Binder design review: a minibinder for a bacterial YHS domain protein

The target is a bacterial YHS domain protein with this sequence: MLTKRQFLIGTATALATAPLAAPALAAEPPVFSDRGAAIRGYDPVAYFTLGEPTEGSDAFTHDWNGVTWRFASDAHRAAFAADPVAYAPQFGGYCAWAVAEGYTASTIPEAWRIVDGKLYMNFSRRVQRRWERDIPGNIARGNANWPQVLA

The site combines a hydrophobic patch, made of target Trp97, Tyr103, Ala105, Phe123 and Val127, with a positively charged helix bearing Arg125, Arg126, Arg129, Arg130 and Arg133. Loops around target Arg40 and Ile108 extend the surface.

The starting design is a 77-residue minibinder: QLSPEEERRLYAELFREKERQFFRPISRKKREREGVPNADSPALDAITDAEDEAEAAANPNAEEEDAEDAKYYFVPR

Predicted complex (target, then binder):
Amino acid sequence: MLTKRQFLIGTATALATAPLAAPALAAEPPVFSDRGAAIRGYDPVAYFTLGEPTEGSDAFTHDWNGVTWRFASDAHRAAFAADPVAYAPQFGGYCAWAVAEGYTASTIPEAWRIVDGKLYMNFSRRVQRRWERDIPGNIARGNANWPQVLA
Amino acid sequence: QLSPEEERRLYAELFREKERQFFRPISRKKREREGVPNADSPALDAITDAEDEAEAAANPNAEEEDAEDAKYYFVPR
């Protein structure tokens, strides 16, 4: 089931940072999660160390940025805990192409790429190839839209 | 009834259409609120279709990958 983003609700980024409740307004979470685990429970460190999608487990976890991250080993958990920003995917693990286009979408573990030491994820491998047609441009647009796209 | 090959092709086609629908230029309401021109035109869709077909032709594994990727969205955990 595709996660449907509620575009009509998330129009006010400032409200996402304030304690005041606005009716019908909700920000997207800063990290894409599925069933309580960041990035579908896949190990973000493994992309850098093993170069492949690797499922994490409940045996090795770390809570960061509002969600639980899972790892395939204690060594990976410890590396992430020491420097989460170095390993966490850009754009909260939301689809890099979507963020470049001004909205959020889920990602899958197989659609990933490391560019200049940073992990990017996409909705599908086909969307990833579309994103790869202009990597510098899509990264620049994504950076300009992030984190305001969460509103 | 469908062979495994036919089923794979069907899932890849359904996934590609859902992906296009999901990633079609974002909701018209958001663009209207921000004053951005509506990009949901049929001409933009035709350009996206051509890009998808060119990518599929350049990647001999595209259909298999689409079917595998669909598992994250159509197959229950």

Its first helix covers the hydrophobic patch, acidic residues on its second and third helices meet the arginines, and its Tyr72 and Tyr73 rest against the loops. All structures and outcomes here come from a predictive model, not from measurement, and real binding may differ.

Candidate 1. Phe23Ser replaces a ring on binder helix 1 that lies against target Trp97 and Val127, and Asp66Pro replaces a helix 3 acid paired with target Arg126. The result is a far poorer predicted binder, so the start remains the working design. The binder can no longer be placed reliably. Lost hydrophobic surface, a lost salt bridge and a proline within a helix could each contribute.

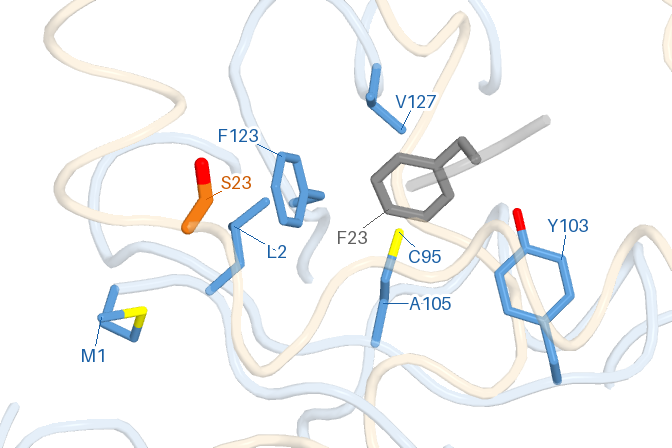
Phe23Ser laid onto the earlier pose, with the old side chain gray, the new one orange and target residues, including Phe123 and Val127, blue. These views use one predicted model apiece and draw its polar contacts as dashes; the text goes by what most predictions agree on, which may be fewer bonds.

Candidate 2. Arg24Lys exchanges positive side chains at a helix 1 position with no consistent target contact. Predicted binding is essentially unchanged, and the edit is not kept. Lysine also finds no partner, which probably explains the tolerance, although the binder shifts and its Phe22 leaves target Phe123.

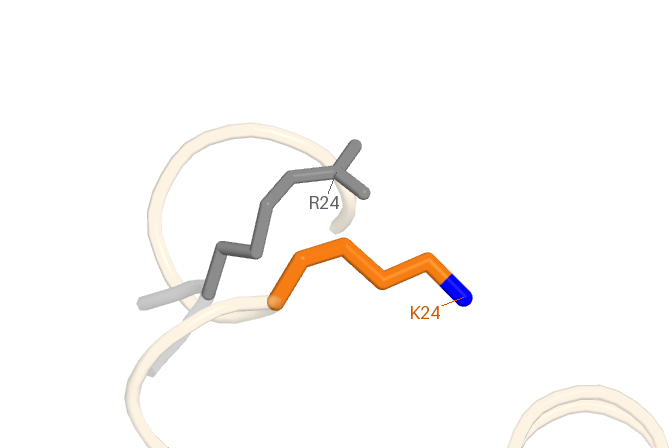
Arg24Lys, with no target residue near enough to be drawn.

Candidate 3. Lys29Arg exchanges positive side chains farther along helix 1, where the lysine has no lasting contact with the target. This is a far better predicted binder and becomes the working design. Arg29 lies against target Tyr103, while binder Glu53 gains a salt bridge to target Arg126 and binder Arg33 meets target Arg141 despite their like charges. Arginine's flat guanidinium group suits an aromatic ring and plausibly extends the helix's hold on the patch.

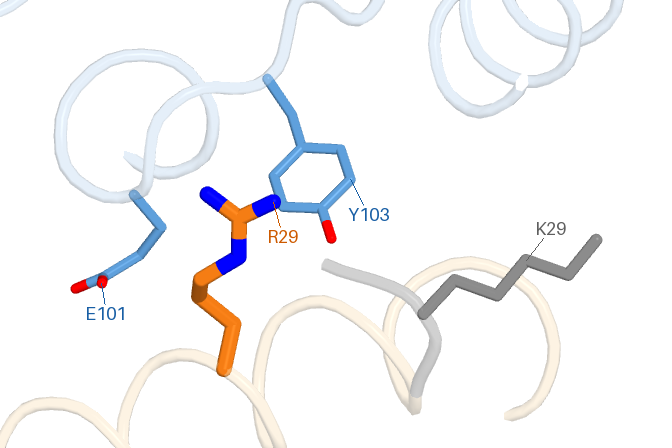
Lys29Arg near target Glu101 and Tyr103, with the old binder laid onto the new pose.

Candidate 4. Glu51Ala removes a helix 2 acid that grazes target Arg133. Tyr73Met replaces a helix 3 ring that contacts target Ser106, Ile108 and Phe123 and hydrogen bonds to the Phe123 backbone. The pair makes neither a better nor a poorer predicted binder and is set aside. Ala51 still grazes Arg133, and Met73 touches only Phe123. Gains elsewhere, including bonds from binder Ser27 and Lys30 to target Glu101, may offset the losses.

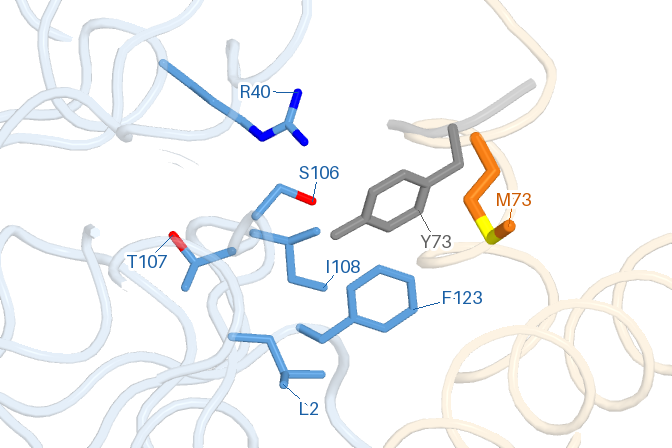
Tyr73Met beside target Ser106, Ile108 and Phe123.

Candidate 5. Arg77Gln neutralizes the side chain of the binder's terminal residue, whose backbone hydrogen bonds to target Arg35. It gives a comparable predicted binder, and Arg77 stays. Glutamine keeps that bond and also rests against Arg35. A contact made through the backbone probably depends little on the side chain.

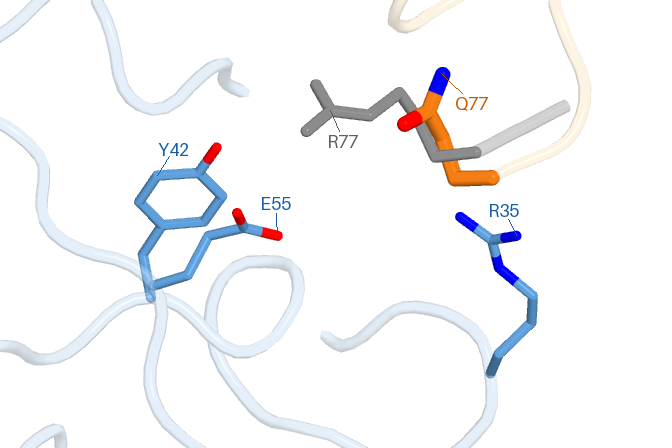
Arg77Gln with target Arg35, Tyr42 and Glu55.

Candidate 6. Glu19Tyr alters a helix 1 glutamate that hydrogen bonds to target Ser124 and sits against Phe123, Arg126 and Val127. The candidate is a poorer predicted binder and is dropped. Tyrosine retains Arg126 and Val127 but loses Ser124 and Phe123, and binder Arg29 leaves target Tyr103. A bulky neutral ring seems ill suited to replace a flexible acid beside the arginine-rich helix.

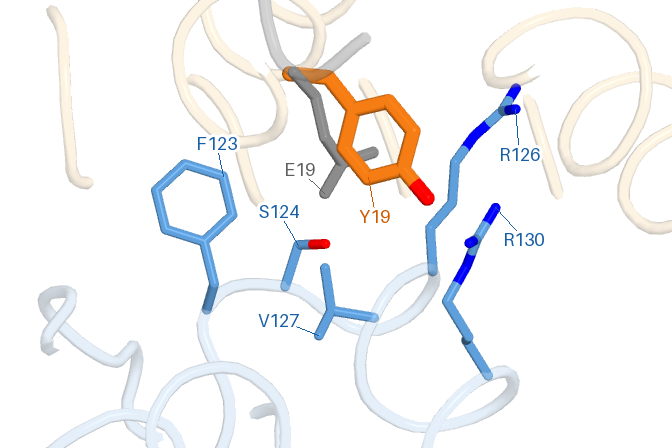
Glu19Tyr among target Phe123, Ser124, Arg126 and Val127.

Candidate 7. Ile26Ser changes a helix 1 residue nestled among target Trp97, Ala98, Glu101 and Tyr103, while Phe74Val changes a helix 3 residue with no regular target contact. Together they give a far poorer predicted binder, and neither is kept. Neither new side chain engages the target, the binder shifts, and its Arg29 loses Tyr103. Removing the isoleucine's packing is the likelier cause, though the pairing leaves that unproven.

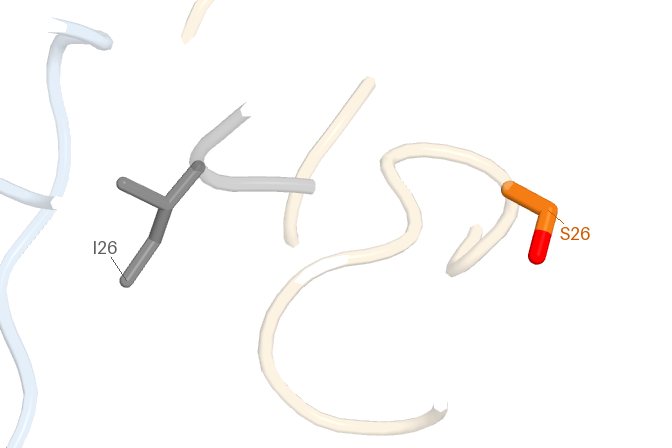
Ile26Ser, with the old binder laid onto the new pose and no target residue within drawing range.

Candidate 8. Ile26Arg puts a long, charged side chain in place of that same isoleucine, amid target Trp97, Ala98, Glu101 and Tyr103. It is a far poorer predicted binder, so Ile26 stays. Arginine touches target Trp97, pairs with Glu101 and hydrogen bonds to Asn138, but gives up Ala98 and Tyr103 and approaches the positive Arg141. The new polar bonds apparently cannot make up for a compact hydrophobic fit.

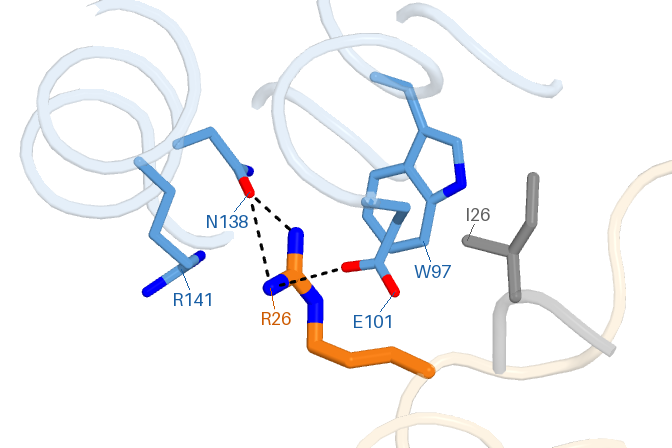
Ile26Arg with target Trp97, Glu101, Asn138 and Arg141, the old binder laid onto the new pose.

Candidate 9. Phe22Asn replaces a helix 1 ring resting on target Ala105 and Phe123, and Glu55Asp shortens a helix 2 acid that contacts target Arg129 and pairs with Arg133. A far poorer predicted binder results, and the working design stands. Asn22 only brushes Phe123, whereas Asp55 finds a salt bridge with Arg129 and touches Arg126. Since the acid still has a partner, suspicion falls mainly on the missing ring, but the edits are not separated.

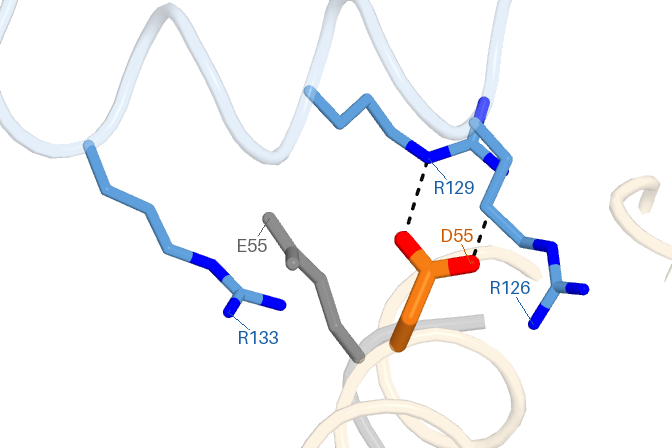
Glu55Asp with target Arg126, Arg129 and Arg133.

Candidate 10. Arg29Trp places a large aromatic group where the binder's arginine meets target Tyr103. This makes a poorer predicted binder and is not carried forward. Tryptophan still contacts Tyr103, but the links from binder Glu53 to target Arg126 and from binder Arg33 to target Arg141 disappear. The local contact does not explain the decline, though the rigid indole may disturb how the binder sits.

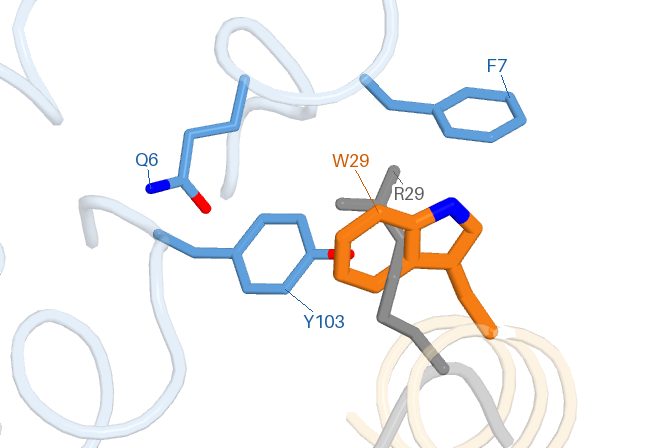
Arg29Trp near target Gln6, Phe7 and Tyr103, with the old binder laid onto the new pose.

Candidate 11. Phe15Tyr adds a hydroxyl to a helix 1 ring lying on target Phe123 and Ser124, and Asn59Tyr enlarges a loop residue that skims target Arg129. The combination is a far poorer predicted binder and is discarded. Tyr15 keeps both contacts and adds a hydrogen bond to Ser124, while Tyr59 settles against Arg129. These contacts do not account for so large a drop.

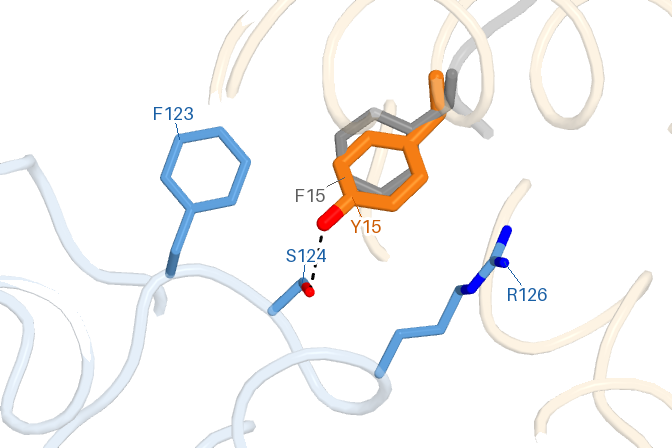
Phe15Tyr beside target Phe123, Ser124 and Arg126.

Candidate 12. Phe15Gln and Glu19Asn change successive turns of helix 1. Both old residues touch target Phe123 and Ser124, and the glutamate also reaches Arg126 and Val127. This candidate is a far poorer predicted binder, and both edits are left behind. The binder adopts a different pose, with Gln15 grazing target Glu101 and Asn19 unengaged. The original pair probably helps hold the helix in register.

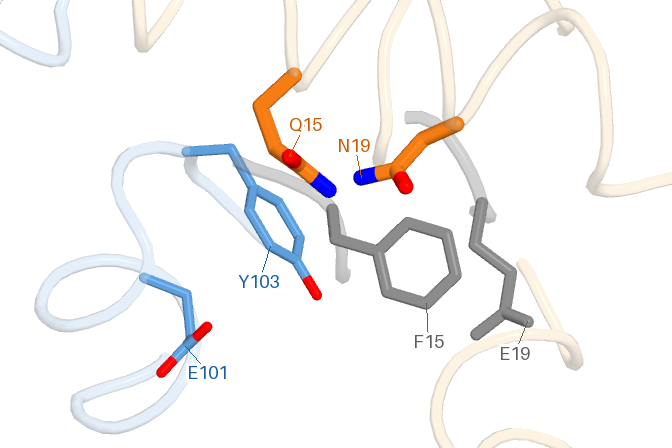
Glu19Asn and Phe15Gln with target Glu101 and Tyr103, the old binder laid onto the new pose.

Candidate 13. Glu19Asp shortens the helix 1 acid bonded to target Ser124, and Asn59Val changes the loop residue in light contact with target Arg129. They yield a poorer predicted binder and are not kept. Asp19 touches target Arg126 and pairs with Arg130 but loses Ser124, Phe123 and Val127, while Val59 leans on Arg129. Reach may matter as well as charge at position 19, although the valine could share responsibility.

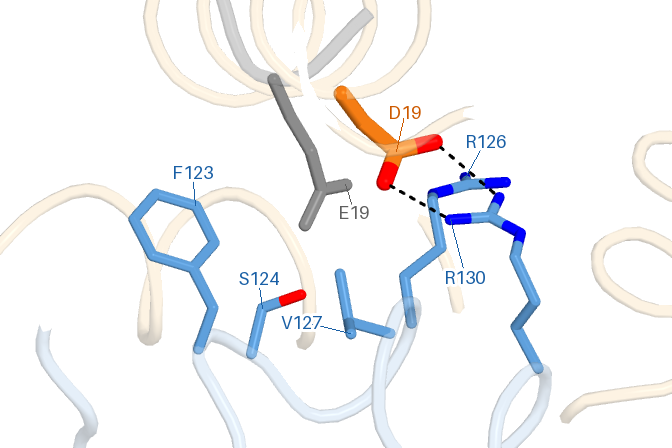
Glu19Asp among target Phe123, Ser124, Arg126, Val127 and Arg130.

Candidate 14. Pro25Gln replaces a proline within helix 1 that scarcely reaches target Tyr103. The edit gives a better predicted binder and joins Arg29 in the working design. Gln25 lies against Tyr103, binder Lys18 reaches target Phe123, and binder Phe22 gains target Cys95 and Val127, while binder Glu19 and Phe23 give up some packing. Glutamine offers more reach and the backbone hydrogen bond donor that proline lacks, and either could help seat the helix.

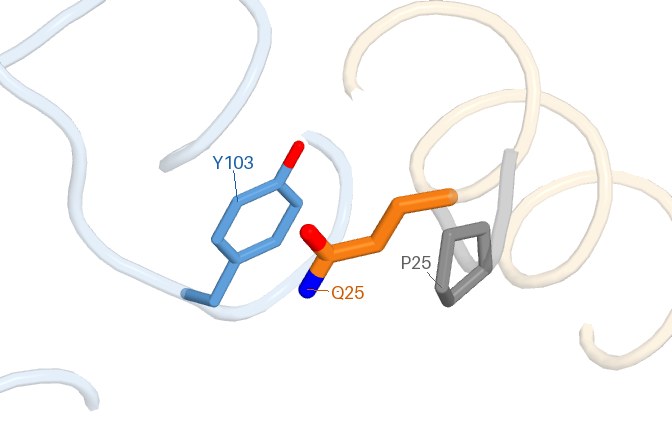
Pro25Gln beside target Tyr103.

Candidate 15. Phe22Trp enlarges the helix 1 ring now surrounded by target Cys95, Trp97, Phe123 and Val127. Against the new working design it is a poorer predicted binder, so Phe22 stays. Tryptophan trades Cys95 for Ala98 and keeps the rest, but binder Lys18 and Gln25 lose target Phe123 and Tyr103, respectively. The larger ring may prop its neighbors away from the surface.

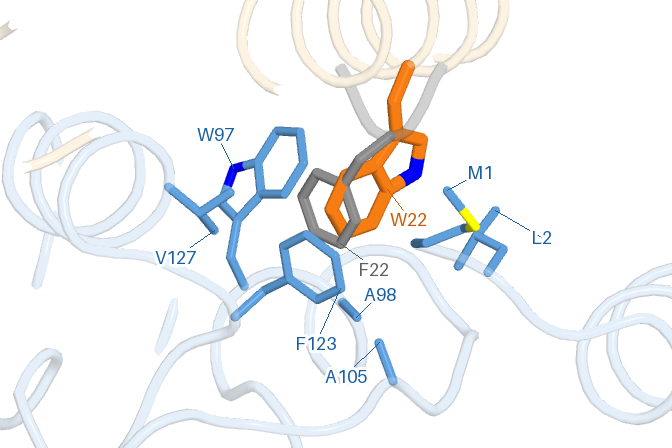
Phe22Trp among target Trp97, Ala98, Ala105, Phe123 and Val127.

Candidate 16. Phe15Met replaces the helix 1 ring on target Phe123 and Ser124, and Asp52Leu replaces a helix 2 acid paired with target Arg130. The result is a better predicted binder, and both edits enter the working design. Met15 contacts Phe123 and Leu52 lies along target Arg126. Binder Tyr73 and Arg77 also gain bonds to target Ser106 and Asp34, respectively. Methionine's flexibility or leucine's packing against the arginine may help, but neither can be credited alone.

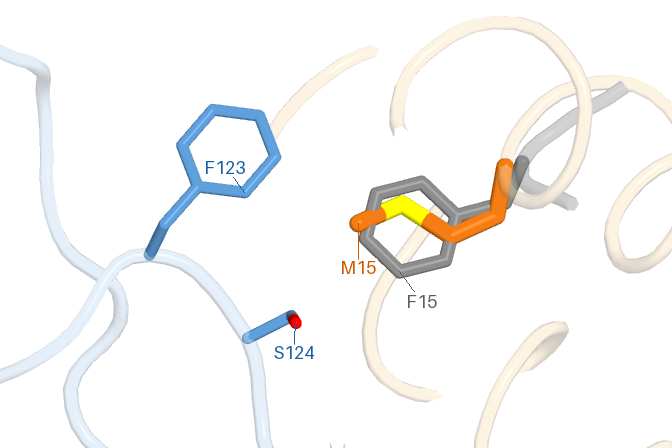
Phe15Met beside target Phe123 and Ser124.

Candidate 17. Arg29Leu changes the helix 1 residue on target Tyr103, and Glu51Ala trims a helix 2 acid now resting on target Arg130. This is about as good a predicted binder as the working design, which is retained. Leu29 keeps the Tyr103 contact and adds a hydrogen bond to it through the binder backbone, while Ala51 only skims Arg130. This suggests that a good fit against Tyr103 matters more than positive charge at position 29.

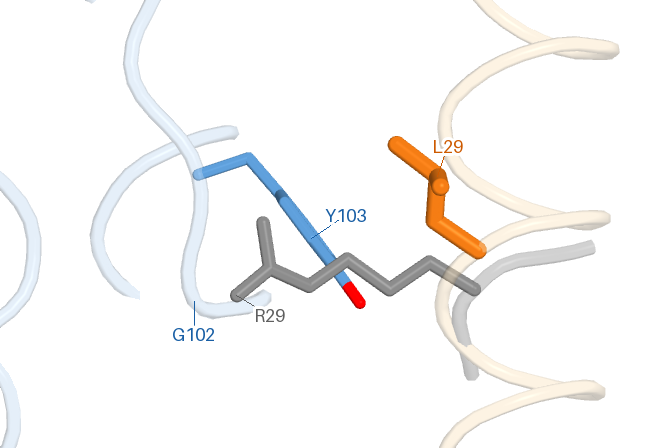
Arg29Leu with target Gly102 and Tyr103.

Candidate 18. Phe23Asn replaces the helix 1 ring touching target Trp97, Val127 and Arg130, and Ala62Leu enlarges a helix 3 residue just within reach of target Arg126. The pair is a poorer predicted binder and is not adopted. Asn23 hydrogen bonds to Arg130, and Leu62 rests against Arg126. These contacts probably fail to replace the ring's hydrophobic cover, although position 23 is never edited alone.

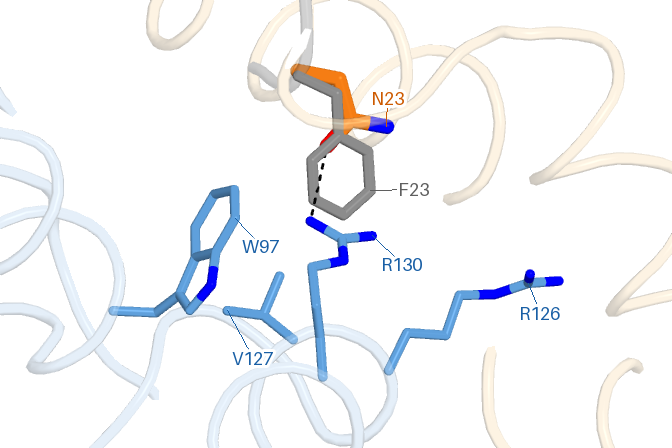
Phe23Asn with target Trp97, Arg126, Val127 and Arg130.

The best design overall is candidate 16, which carries Phe15Met, Pro25Gln, Lys29Arg and Asp52Leu and is a far better predicted binder than the start. Its sequence is: QLSPEEERRLYAELMREKERQFFRQISRRKREREGVPNADSPALDAITDAELEAEAAANPNAEEEDAEDAKYYFVPR

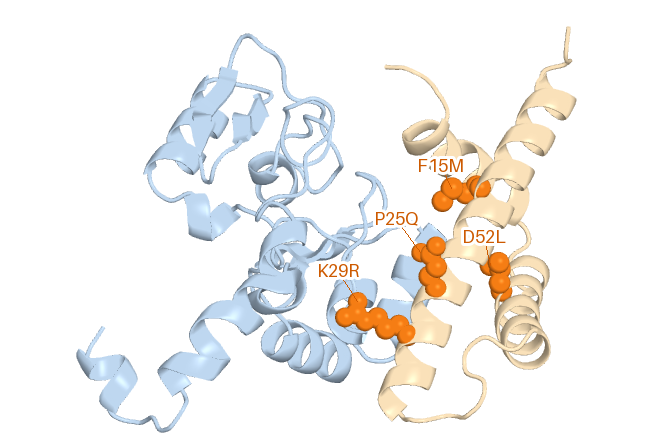
The whole final complex, with the target pale blue, the binder pale orange and the side chains that differ from the start as orange spheres.

The predictions favor a binder whose first helix fits closely over the target's hydrophobic patch. Binder Phe22, Phe23 and Ile26 form the center, together covering target Trp97, Ala98, Tyr103, Phe123 and Val127. Single edits support phenylalanine at 22 and isoleucine at 26, while the case for Phe23 rests on paired edits. Binder positions 25 and 29 do best when they reach target Tyr103, with glutamine at 25 and arginine, or apparently leucine, at 29. Position 19 favors glutamate, which can span target Ser124 and Arg126, and position 15 seems to prefer a nonpolar side chain such as methionine or phenylalanine.

Around this center, the modelled interface pairs binder Glu55, Glu65, Asp66, Glu68 and Asp69 with the target's arginines and sets binder Tyr72 and Tyr73 against the loops around target Ile108. None of these is tested alone, and methionine at 73 is tolerated in one pairing. The acids at binder positions 51 and 52 appear dispensable.

The predictions disfavor arginine at binder position 26, tryptophan at 22 or 29, tyrosine at 19 and proline at 25. Paired edits also argue against small polar residues in the hydrophobic center and shorter side chains at 19. An added hydrogen bond or salt bridge is not expected to improve binding if it costs the central hydrophobic fit.